The target is an antibiotic biosynthesis monooxygenase from Actinomycetes. Its site is a largely helical surface, together with neighbouring strand and loop residues, and the binder is a 119-residue nanobody.

Target sequence: MSAKIIQYRTRREAAAENRRLVEAVLREAAQVADIQYAAFQQDDGVTFVHIVSQGSAQLTGLASFAEFQRDFDSRVEPGSRTTTTVDVLGLAVAPTPAAAPGA

Starting nanobody: QVQLVESGGGLVQAGGSLRLSCAASGIVSSIATVGWYRQAPGKERELVAGIILRSGDTYYADSVKGRFTISRDNAKNTVYLQMNSLKPEDTAVYYCAALDKEEPFDKYWGQGTQVTVSS

Computed backbone of the complex, before any changes:
Amino acid sequence: MSAKIIQYRTRREAAAENRRLVEAVLREAAQVADIQYAAFQQDDGVTFVHIVSQGSAQLTGLASFAEFQRDFDSRVEPGSRTTTTVDVLGLAVAPTPAAAPGA
Amino acid sequence: QVQLVESGGGLVQAGGSLRLSCAASGIVSSIATVGWYRQAPGKERELVAGIILRSGDTYYADSVKGRFTISRDNAKNTVYLQMNSLKPEDTAVYYCAALDKEEPFDKYWGQGTQVTVSS
Repeated sequence: MSAKIIQYRTRREAAAENRRLVEAVLREAAQVADIQYAAFQQDDGVTFVHIVSQGSAQLTGLASFAEFQRDFDSRVEPGSRTTTTVDVLGLAVAPTPAAAPGA
Repeated sequence: QVQLVESGGGLVQAGGSLRLSCAASGIVSSIATVGWYRQAPGKERELVAGIILRSGDTYYADSVKGRFTISRDNAKNTVYLQMNSLKPEDTAVYYCAALDKEEPFDKYWGQGTQVTVSS
């Protein structure tokens, strides 16, 4: 079973917007079964890392992911994006409590 | 592999209409979204409209809402952009782009079609 690790740098002036968009994707993806997706921002404030280990097709169907992708190429420093394919050894994640409708 | 071919561009007077087509070929089942982008000389490429193929949901740039409509014909593997009430500010090269389900951070791009709106 393989996953993809995507890393890139944003232009500094685009970093806050990129973070906001990624956070929106994470919120929507958390509501969708079969997606395994993690995202990180490094201490330099401009380097982002995404790990997609399951559910790439479902991820690409999210409205928030479409919004994230709209101007992605304009936010990213040209030539900074890399993709690495890795073997998944496993995931250790505590179950997230489901948000109750009308809670 | 997916290939995208745009057509339907041209010269039109302000207030007129054009319909752009984006025909997809190859492994078209791998396409997650299709978007129309435009680029005027000296400006960055910007999103105009997009459609999420799985859900049919559409989205538009504020500058084109109410004037442009994106639609699809699944039998022809074609996405359309109907552009009404065209303004000189809409003059640009229009590009079709597809987001792949298997490579969510990569897009396929067409070669573009010129739209020129005269006043």

Nothing here comes from a binding experiment: structures and outcomes are all computed. Numbering runs sequentially along each chain and follows no antibody scheme.

In the starting model, the binder's CDR3 reaches from target Lys4 and Ser56, across a hydrophobic patch around Phe65, to Asp73 and Arg81. CDR1, CDR2 and the framework meet the target between Thr60 and Arg70. Each trial mutates the baseline, meaning the best nanobody so far, and is compared with it.

Trial 1 examines T33S in CDR1 with K101N in CDR3. Binder Thr33 grazes target Thr60, while Lys101 rests on target Ala57 and makes a backbone hydrogen bond to Ser56. Predicted binding is essentially unaffected, and neither mutation is kept. Ser33 has no stable contact. Asn101 preserves the lysine's contacts and adds a hydrogen bond to target Thr60, with no evident net benefit.

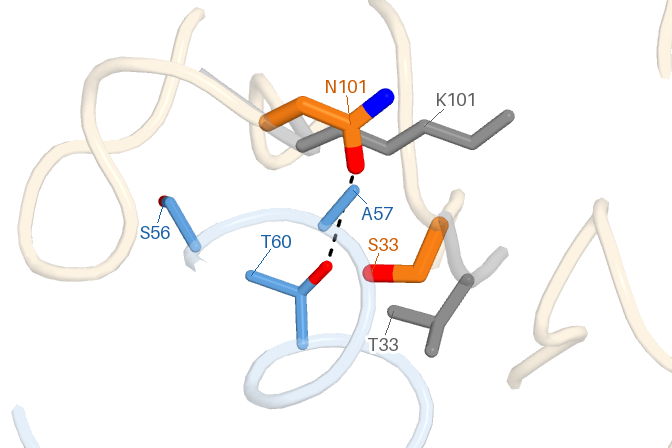
K101N and T33S near target Ser56, Ala57 and Thr60, with old side chains in gray, new ones in orange and target residues in blue. These views use one predicted model apiece and draw its polar contacts as dashes; the text follows the consensus of the predictions, so the two can differ.

Trial 2 is T33I, replacing the threonine that grazes target Thr60. When you put it into the binder, predicted affinity rises, and T33I joins the baseline. Ile33 settles against target Ala66, so the larger, nonpolar side chain probably fills space that threonine leaves open.

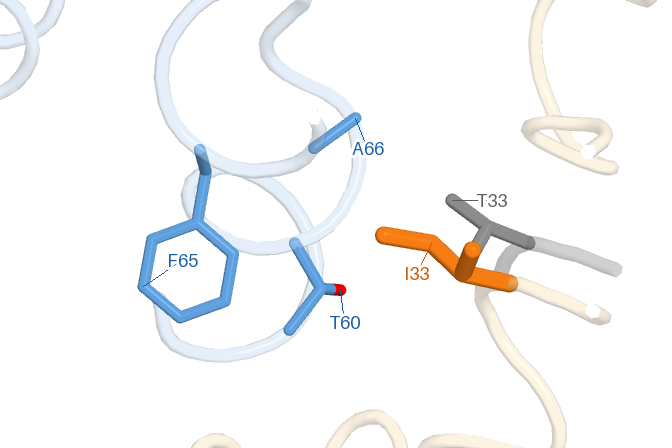
T33I beside target Thr60, Phe65 and Ala66.

In trial 3, it is Y59R and D106P that are evaluated. Binder Tyr59, in CDR2, lies against target Ala66, and Asp106, in CDR3, forms a salt bridge with target Arg81. The result is predicted to be a far looser binder than the baseline and is dropped. It has no reliable bound pose. Lost aromatic packing, a lost charge pair or proline's constraint on the loop could each contribute.

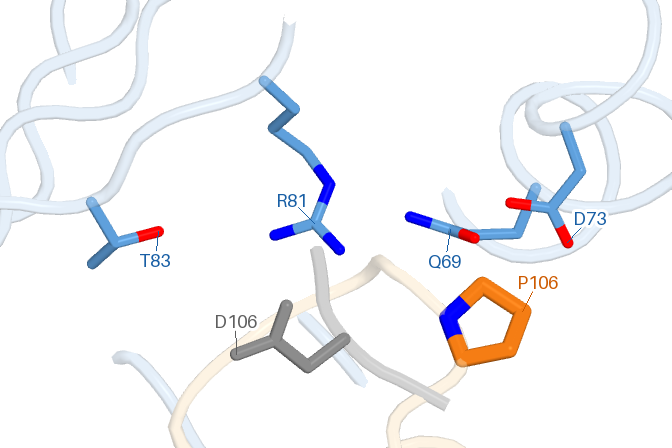
D106P laid onto the baseline pose, with target Gln69, Asp73, Arg81 and Thr83.

Trial 4 examines L99Y, at a CDR3 leucine that sits against target Phe65 and Gln69. Predicted binding is greatly diminished, so Leu99 stays. The variant cannot be placed on the target with confidence, perhaps because the rigid ring is too large for the leucine's space.

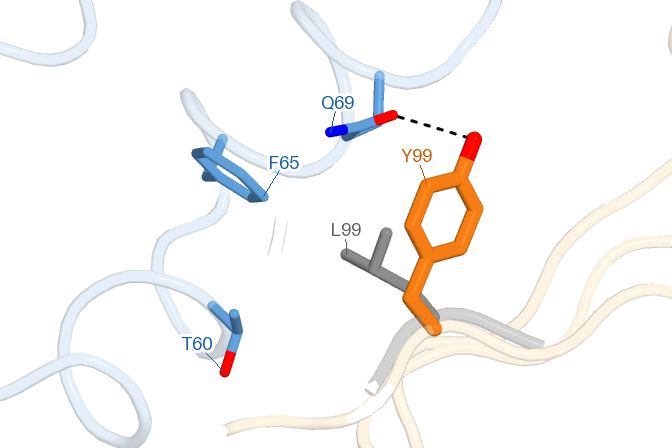
L99Y with target Thr60, Phe65 and Gln69.

Trial 5 pairs R54Y and Y59G in CDR2, where Arg54 touches target Gln58 and Tyr59 touches target Ala66. With both in the binder, predicted affinity falls, and the baseline stands. Tyr54 only brushes target Gly61, Gly59 only brushes target Arg70, and binder Ile52 loses its contact with Gly61. Thinner packing across CDR2 is the likely cause, though the two mutations cannot be separated.

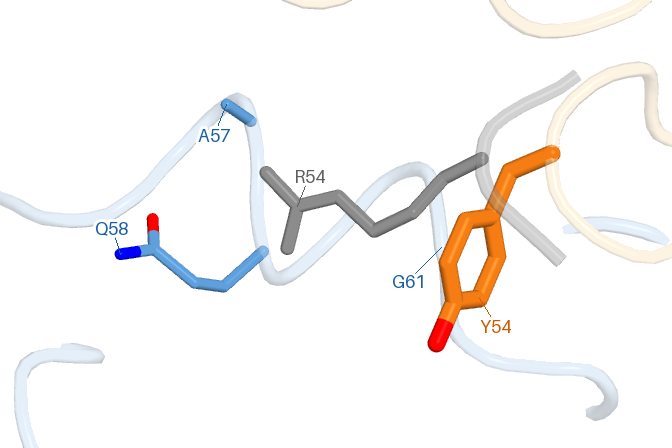
R54Y near target Ala57, Gln58 and Gly61.

In trial 6, L99N is under evaluation, at the leucine that contacts target Phe65 and Gln69. The modelled binder is looser than the baseline and is set aside. Asn99 hydrogen-bonds to target Gln69 but leaves Phe65, while binder Pro104 picks up target Thr60. The polar bond apparently does not repay the loss of hydrophobic contact.

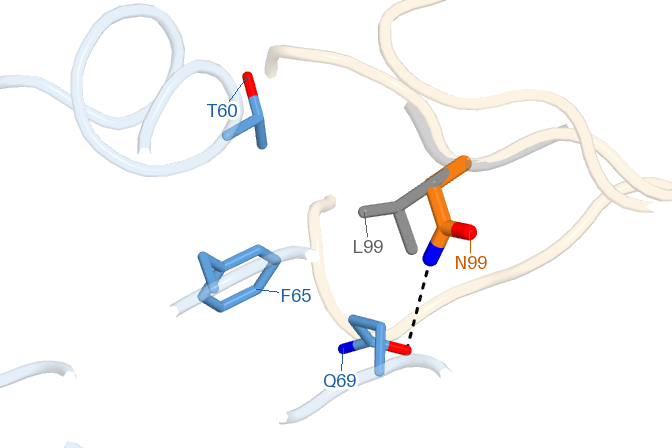
L99N with target Thr60, Phe65 and Gln69.

Trial 7 examines P104E in CDR3. The proline lies on target Phe65 and makes a backbone hydrogen bond to Gln69. Computed binding is about unchanged, and Pro104 stays. Glu104 retains both contacts, forms a salt bridge with target Lys4, hydrogen-bonds to Ser56 and lies against Val52, Ser56 and Thr60. However, binder Glu103 loses its own bridge to target Lys4, binder Lys101 its bond to Ser56, and binder Ala32 its contact with Thr60. The gains and losses seem to cancel.

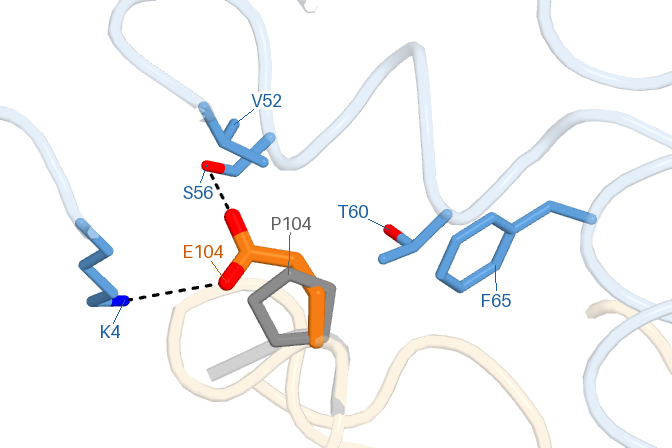
P104E among target Lys4, Val52, Ser56, Thr60 and Phe65.

Trial 8 makes A32S and I33S in CDR1, where the old residues rest on target Thr60 and Ala66, respectively. When you put both into the binder, predicted affinity falls sharply, and neither is kept. Ser32 stays on Thr60 and adds a hydrogen bond to it, but Ser33 finds no lasting partner. Lost nonpolar packing and the cost of burying a hydroxyl may both count.

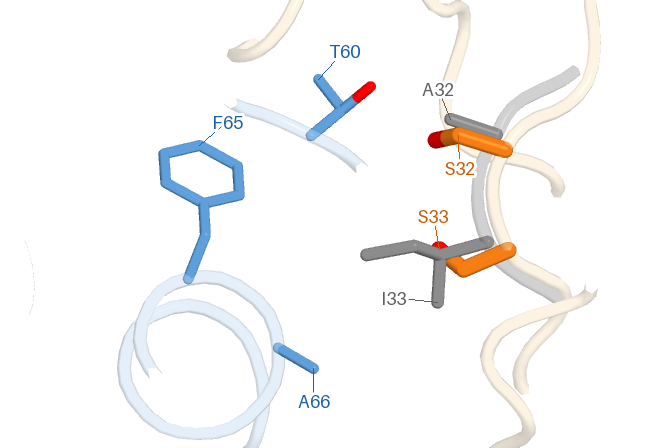
A32S and I33S beside target Thr60, Phe65 and Ala66.

In trial 9, it is A32L that is evaluated, at the alanine against target Thr60. The variant is expected to bind more loosely than the baseline, so Ala32 stays. Leu32 still meets Thr60, but binder Ile52 and Tyr59 lose target Gly61 and Ala66. Binder Lys101 trades its backbone bond to target Ser56 for bonds to Ala57 and Thr60. The extra bulk probably shifts the neighbouring loops.

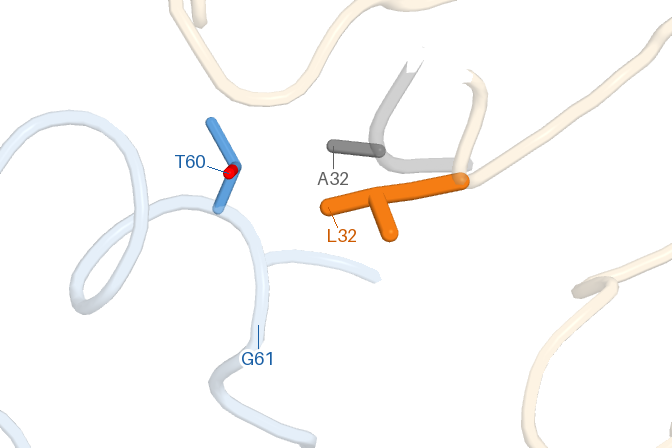
A32L next to target Thr60 and Gly61.

Trial 10 examines D106W, replacing the aspartate paired with target Arg81. Predicted binding is severely diminished, and the mutation is discarded. No dependable pose emerges. Tryptophan cannot form the salt bridge, and its bulk may also crowd this polar part of the site.

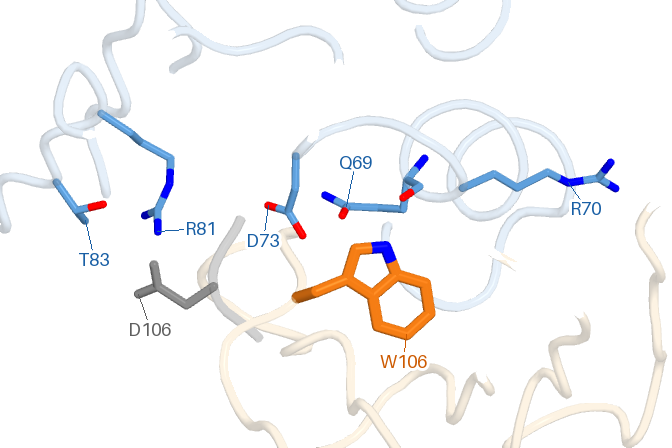
D106W laid onto the baseline pose, with target Gln69, Arg70, Asp73, Arg81 and Thr83.

Trial 11 combines R54V and E102I. Binder Arg54 leans on target Gln58, and Glu102, in CDR3, has a backbone hydrogen bond to target Lys4. Once both are in, predicted affinity rises, and the pair enters the baseline. Val54 just reaches target Gly61, and the backbone bond from Ile102 goes to target Ser56. Binder Lys101 gains a backbone-to-backbone bond with target Ala57, while binder Glu103 and Pro104 close up against Lys4 and Ser56. CDR3 appears better seated, but neither mutation can be credited alone.

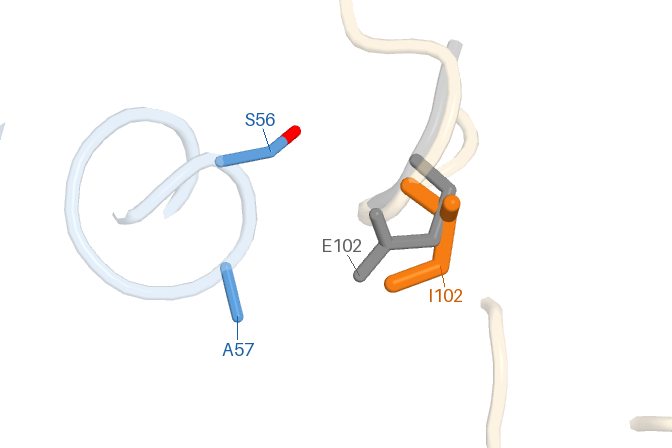
E102I near target Ser56 and Ala57.

In trial 12, I33Y is under evaluation, at the isoleucine on target Ala66. The result is modelled as a much looser binder than the baseline, and Ile33 stays. Tyr33 still touches Ala66, but binder Tyr59 no longer does. Binder Lys101 loses its bond to target Ala57, and binder Phe105 its packing against Arg81. The ring seems too large to fit without disturbing the wider interface.

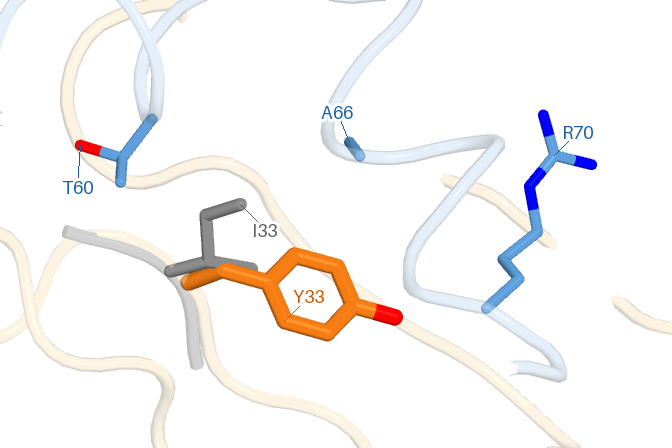
I33Y with target Thr60, Ala66 and Arg70.

Trial 13 examines E103D with F105T, both in CDR3. Glu103 lies along target Lys4 and forms a salt bridge with it. Phe105 nestles among target Ile6, His50, Phe65, Phe68, Phe72 and Arg81, with a backbone hydrogen bond to that arginine. Predicted binding is greatly diminished, and both are dropped. The model yields no trustworthy pose. Threonine probably underfills the pocket, and the shorter acid may reach Lys4 less easily.

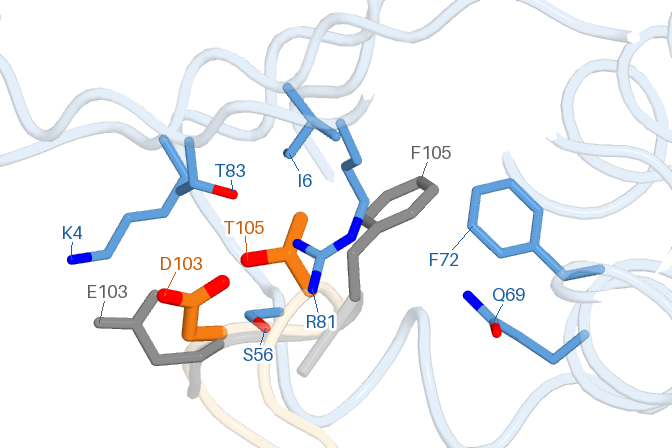
F105T and E103D laid onto the baseline pose, with target residues including Lys4, Ile6, Phe72 and Arg81.

Trial 14 is S30R, at a CDR1 serine with no persistent target contact. When you put it into the binder, computed affinity rises, and S30R is carried forward. Arg30 has no persistent contact either, so the contacts do not explain the gain.

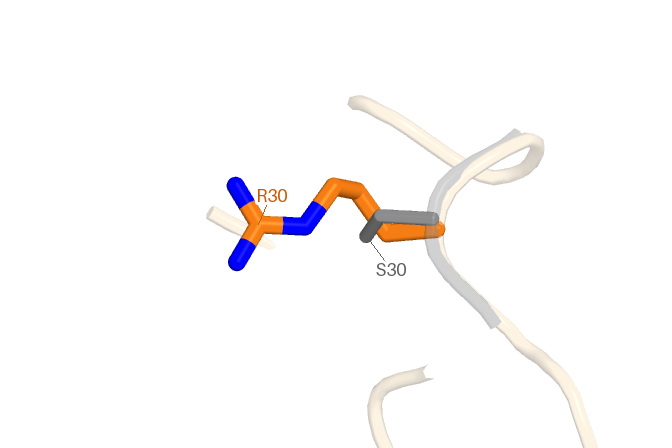
S30R, with no target residue close enough to be drawn.

In trial 15, it is L99N and D106E that are evaluated. Binder Leu99 touches target Thr60, Phe65 and Gln69 in this baseline, and Asp106 pairs with target Arg81. The predicted binder is far looser, and the baseline stands. Asn99 touches and hydrogen-bonds to Gln69 alone. Glu106 keeps the salt bridge, yet binder Pro104 loses its backbone bond to Gln69, and binder Phe105 both its bond and its packing with Arg81. L99N alone costs less on an earlier baseline, which suggests that the longer acid adds strain to the loop.

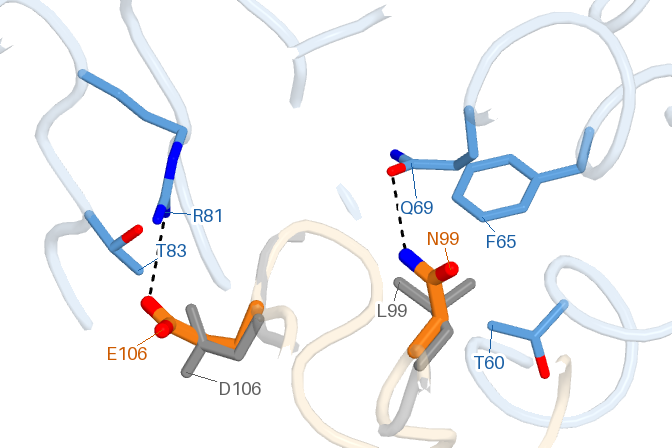
L99N and D106E with target Thr60, Phe65, Gln69, Arg81 and Thr83.

Trial 16 examines F105Q, replacing the ring held in the target pocket around Ile6, Phe65, Phe68 and Phe72. Modelled binding is drastically diminished, so Phe105 stays. The variant has no convincing pose. As a lone mutation, it points to Phe105 itself: a polar amide is presumably a poor partner for this largely aromatic lining.

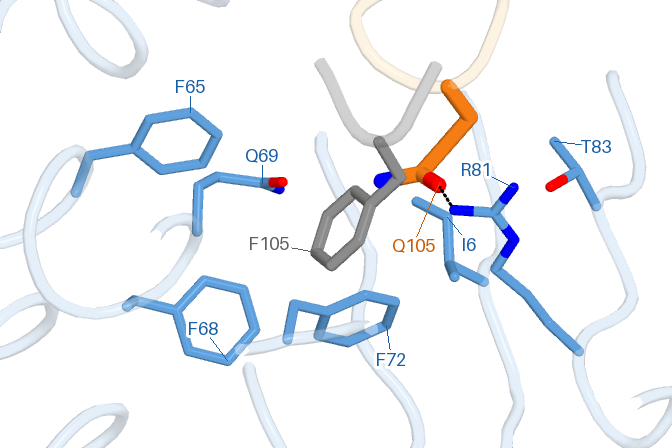
F105Q among target residues including Ile6, Phe65, Phe68 and Phe72.

Trial 17 is Y59F, at the tyrosine lying against target Ala66 and Arg70. With it in the binder, predicted affinity holds, and the baseline keeps Tyr59. Phe59 makes the same contacts, suggesting that the ring matters and the hydroxyl adds little.

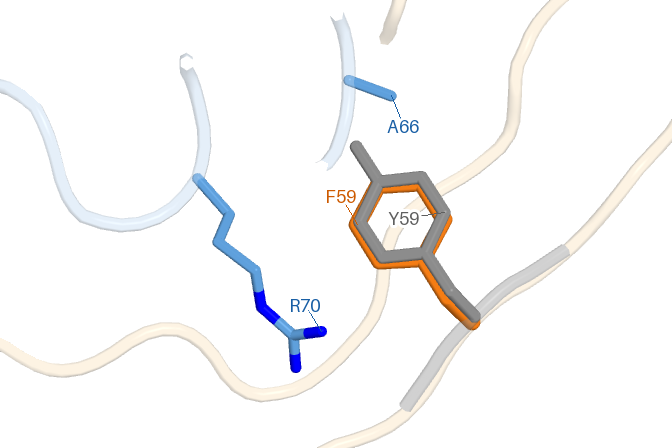
Y59F beside target Ala66 and Arg70.

In trial 18, I33V and I102V are under evaluation. Binder Ile33 sits on target Ala66, and Ile102 has a backbone bond to target Ser56. The variant is predicted to bind about as tightly as the baseline and is not adopted. Val33 merely skims target Thr60 and Val102 skims Ser56. Binder Tyr37 gains packing against target Arg70, and binder Lys107 a hydrogen bond to the Gln69 backbone. These may compensate, and the Ala66 contact from position 33 appears dispensable here.

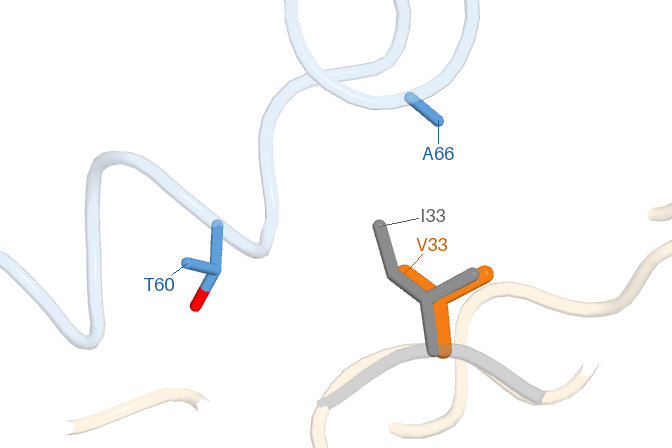
I33V near target Thr60 and Ala66.

Trial 19 examines I33S with V54R. Binder Ile33 rests on target Ala66, while Val54 grazes target Gly61. Predicted binding is diminished, and neither is kept. Ser33 has no stable contact, and Arg54 only brushes target Ala57 and Gln58. Binder Lys107 again gains its bond to target Gln69. Serine may offer too little nonpolar surface, although the returning arginine could share the cost.

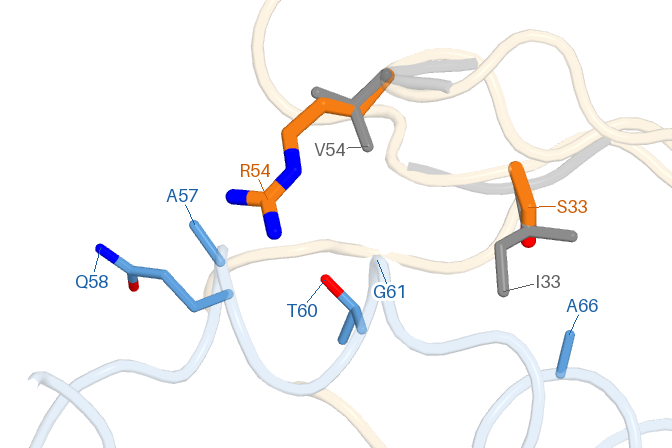
V54R and I33S with target Ala57, Gln58, Thr60, Gly61 and Ala66.

The best design overall is the one from trial 14, carrying S30R, T33I, R54V and E102I. It is predicted to bind far better than the starting nanobody, and its interface is modelled with confidence.

Final nanobody: QVQLVESGGGLVQAGGSLRLSCAASGIVSRIAIVGWYRQAPGKERELVAGIILVSGDTYYADSVKGRFTISRDNAKNTVYLQMNSLKPEDTAVYYCAALDKIEPFDKYWGQGTQVTVSS

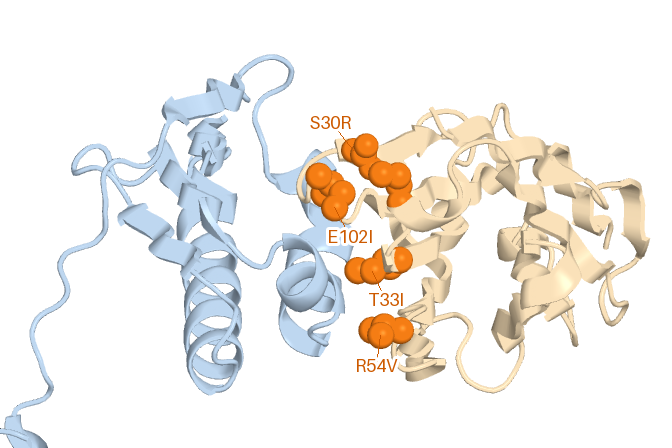
The whole final complex, with the target in pale blue, the binder in pale orange and side chains that differ from the start as orange spheres.

Against this target, the predictions favor an interface anchored by CDR3. Binder Phe105 fills the aromatic pocket, Leu99 supplies a medium-sized hydrophobic side chain against target Phe65, and Asp106 offers a short acid to target Arg81. Around them, binder Glu103 and Lys107 pair with target Lys4 and Asp73, and backbone bonds hold the loop to target Ser56, Ala57 and Gln69. Binder positions 101, 102 and 104 tolerate the side chains tried.

Elsewhere on the binder, the predictions favor a small alanine at 32, a branched aliphatic residue at 33 (isoleucine, or possibly valine) and an aromatic ring at 59. Val54 and Ile102 are favored as a pair, and Arg30 for reasons the contacts do not show. The changes to avoid are extra bulk at 32, large rings at 33, 99 or 106, and polar replacements for Leu99, Phe105 and probably Ile33. A new hydrogen bond or salt bridge brings little predicted benefit when it displaces contacts the binder already has.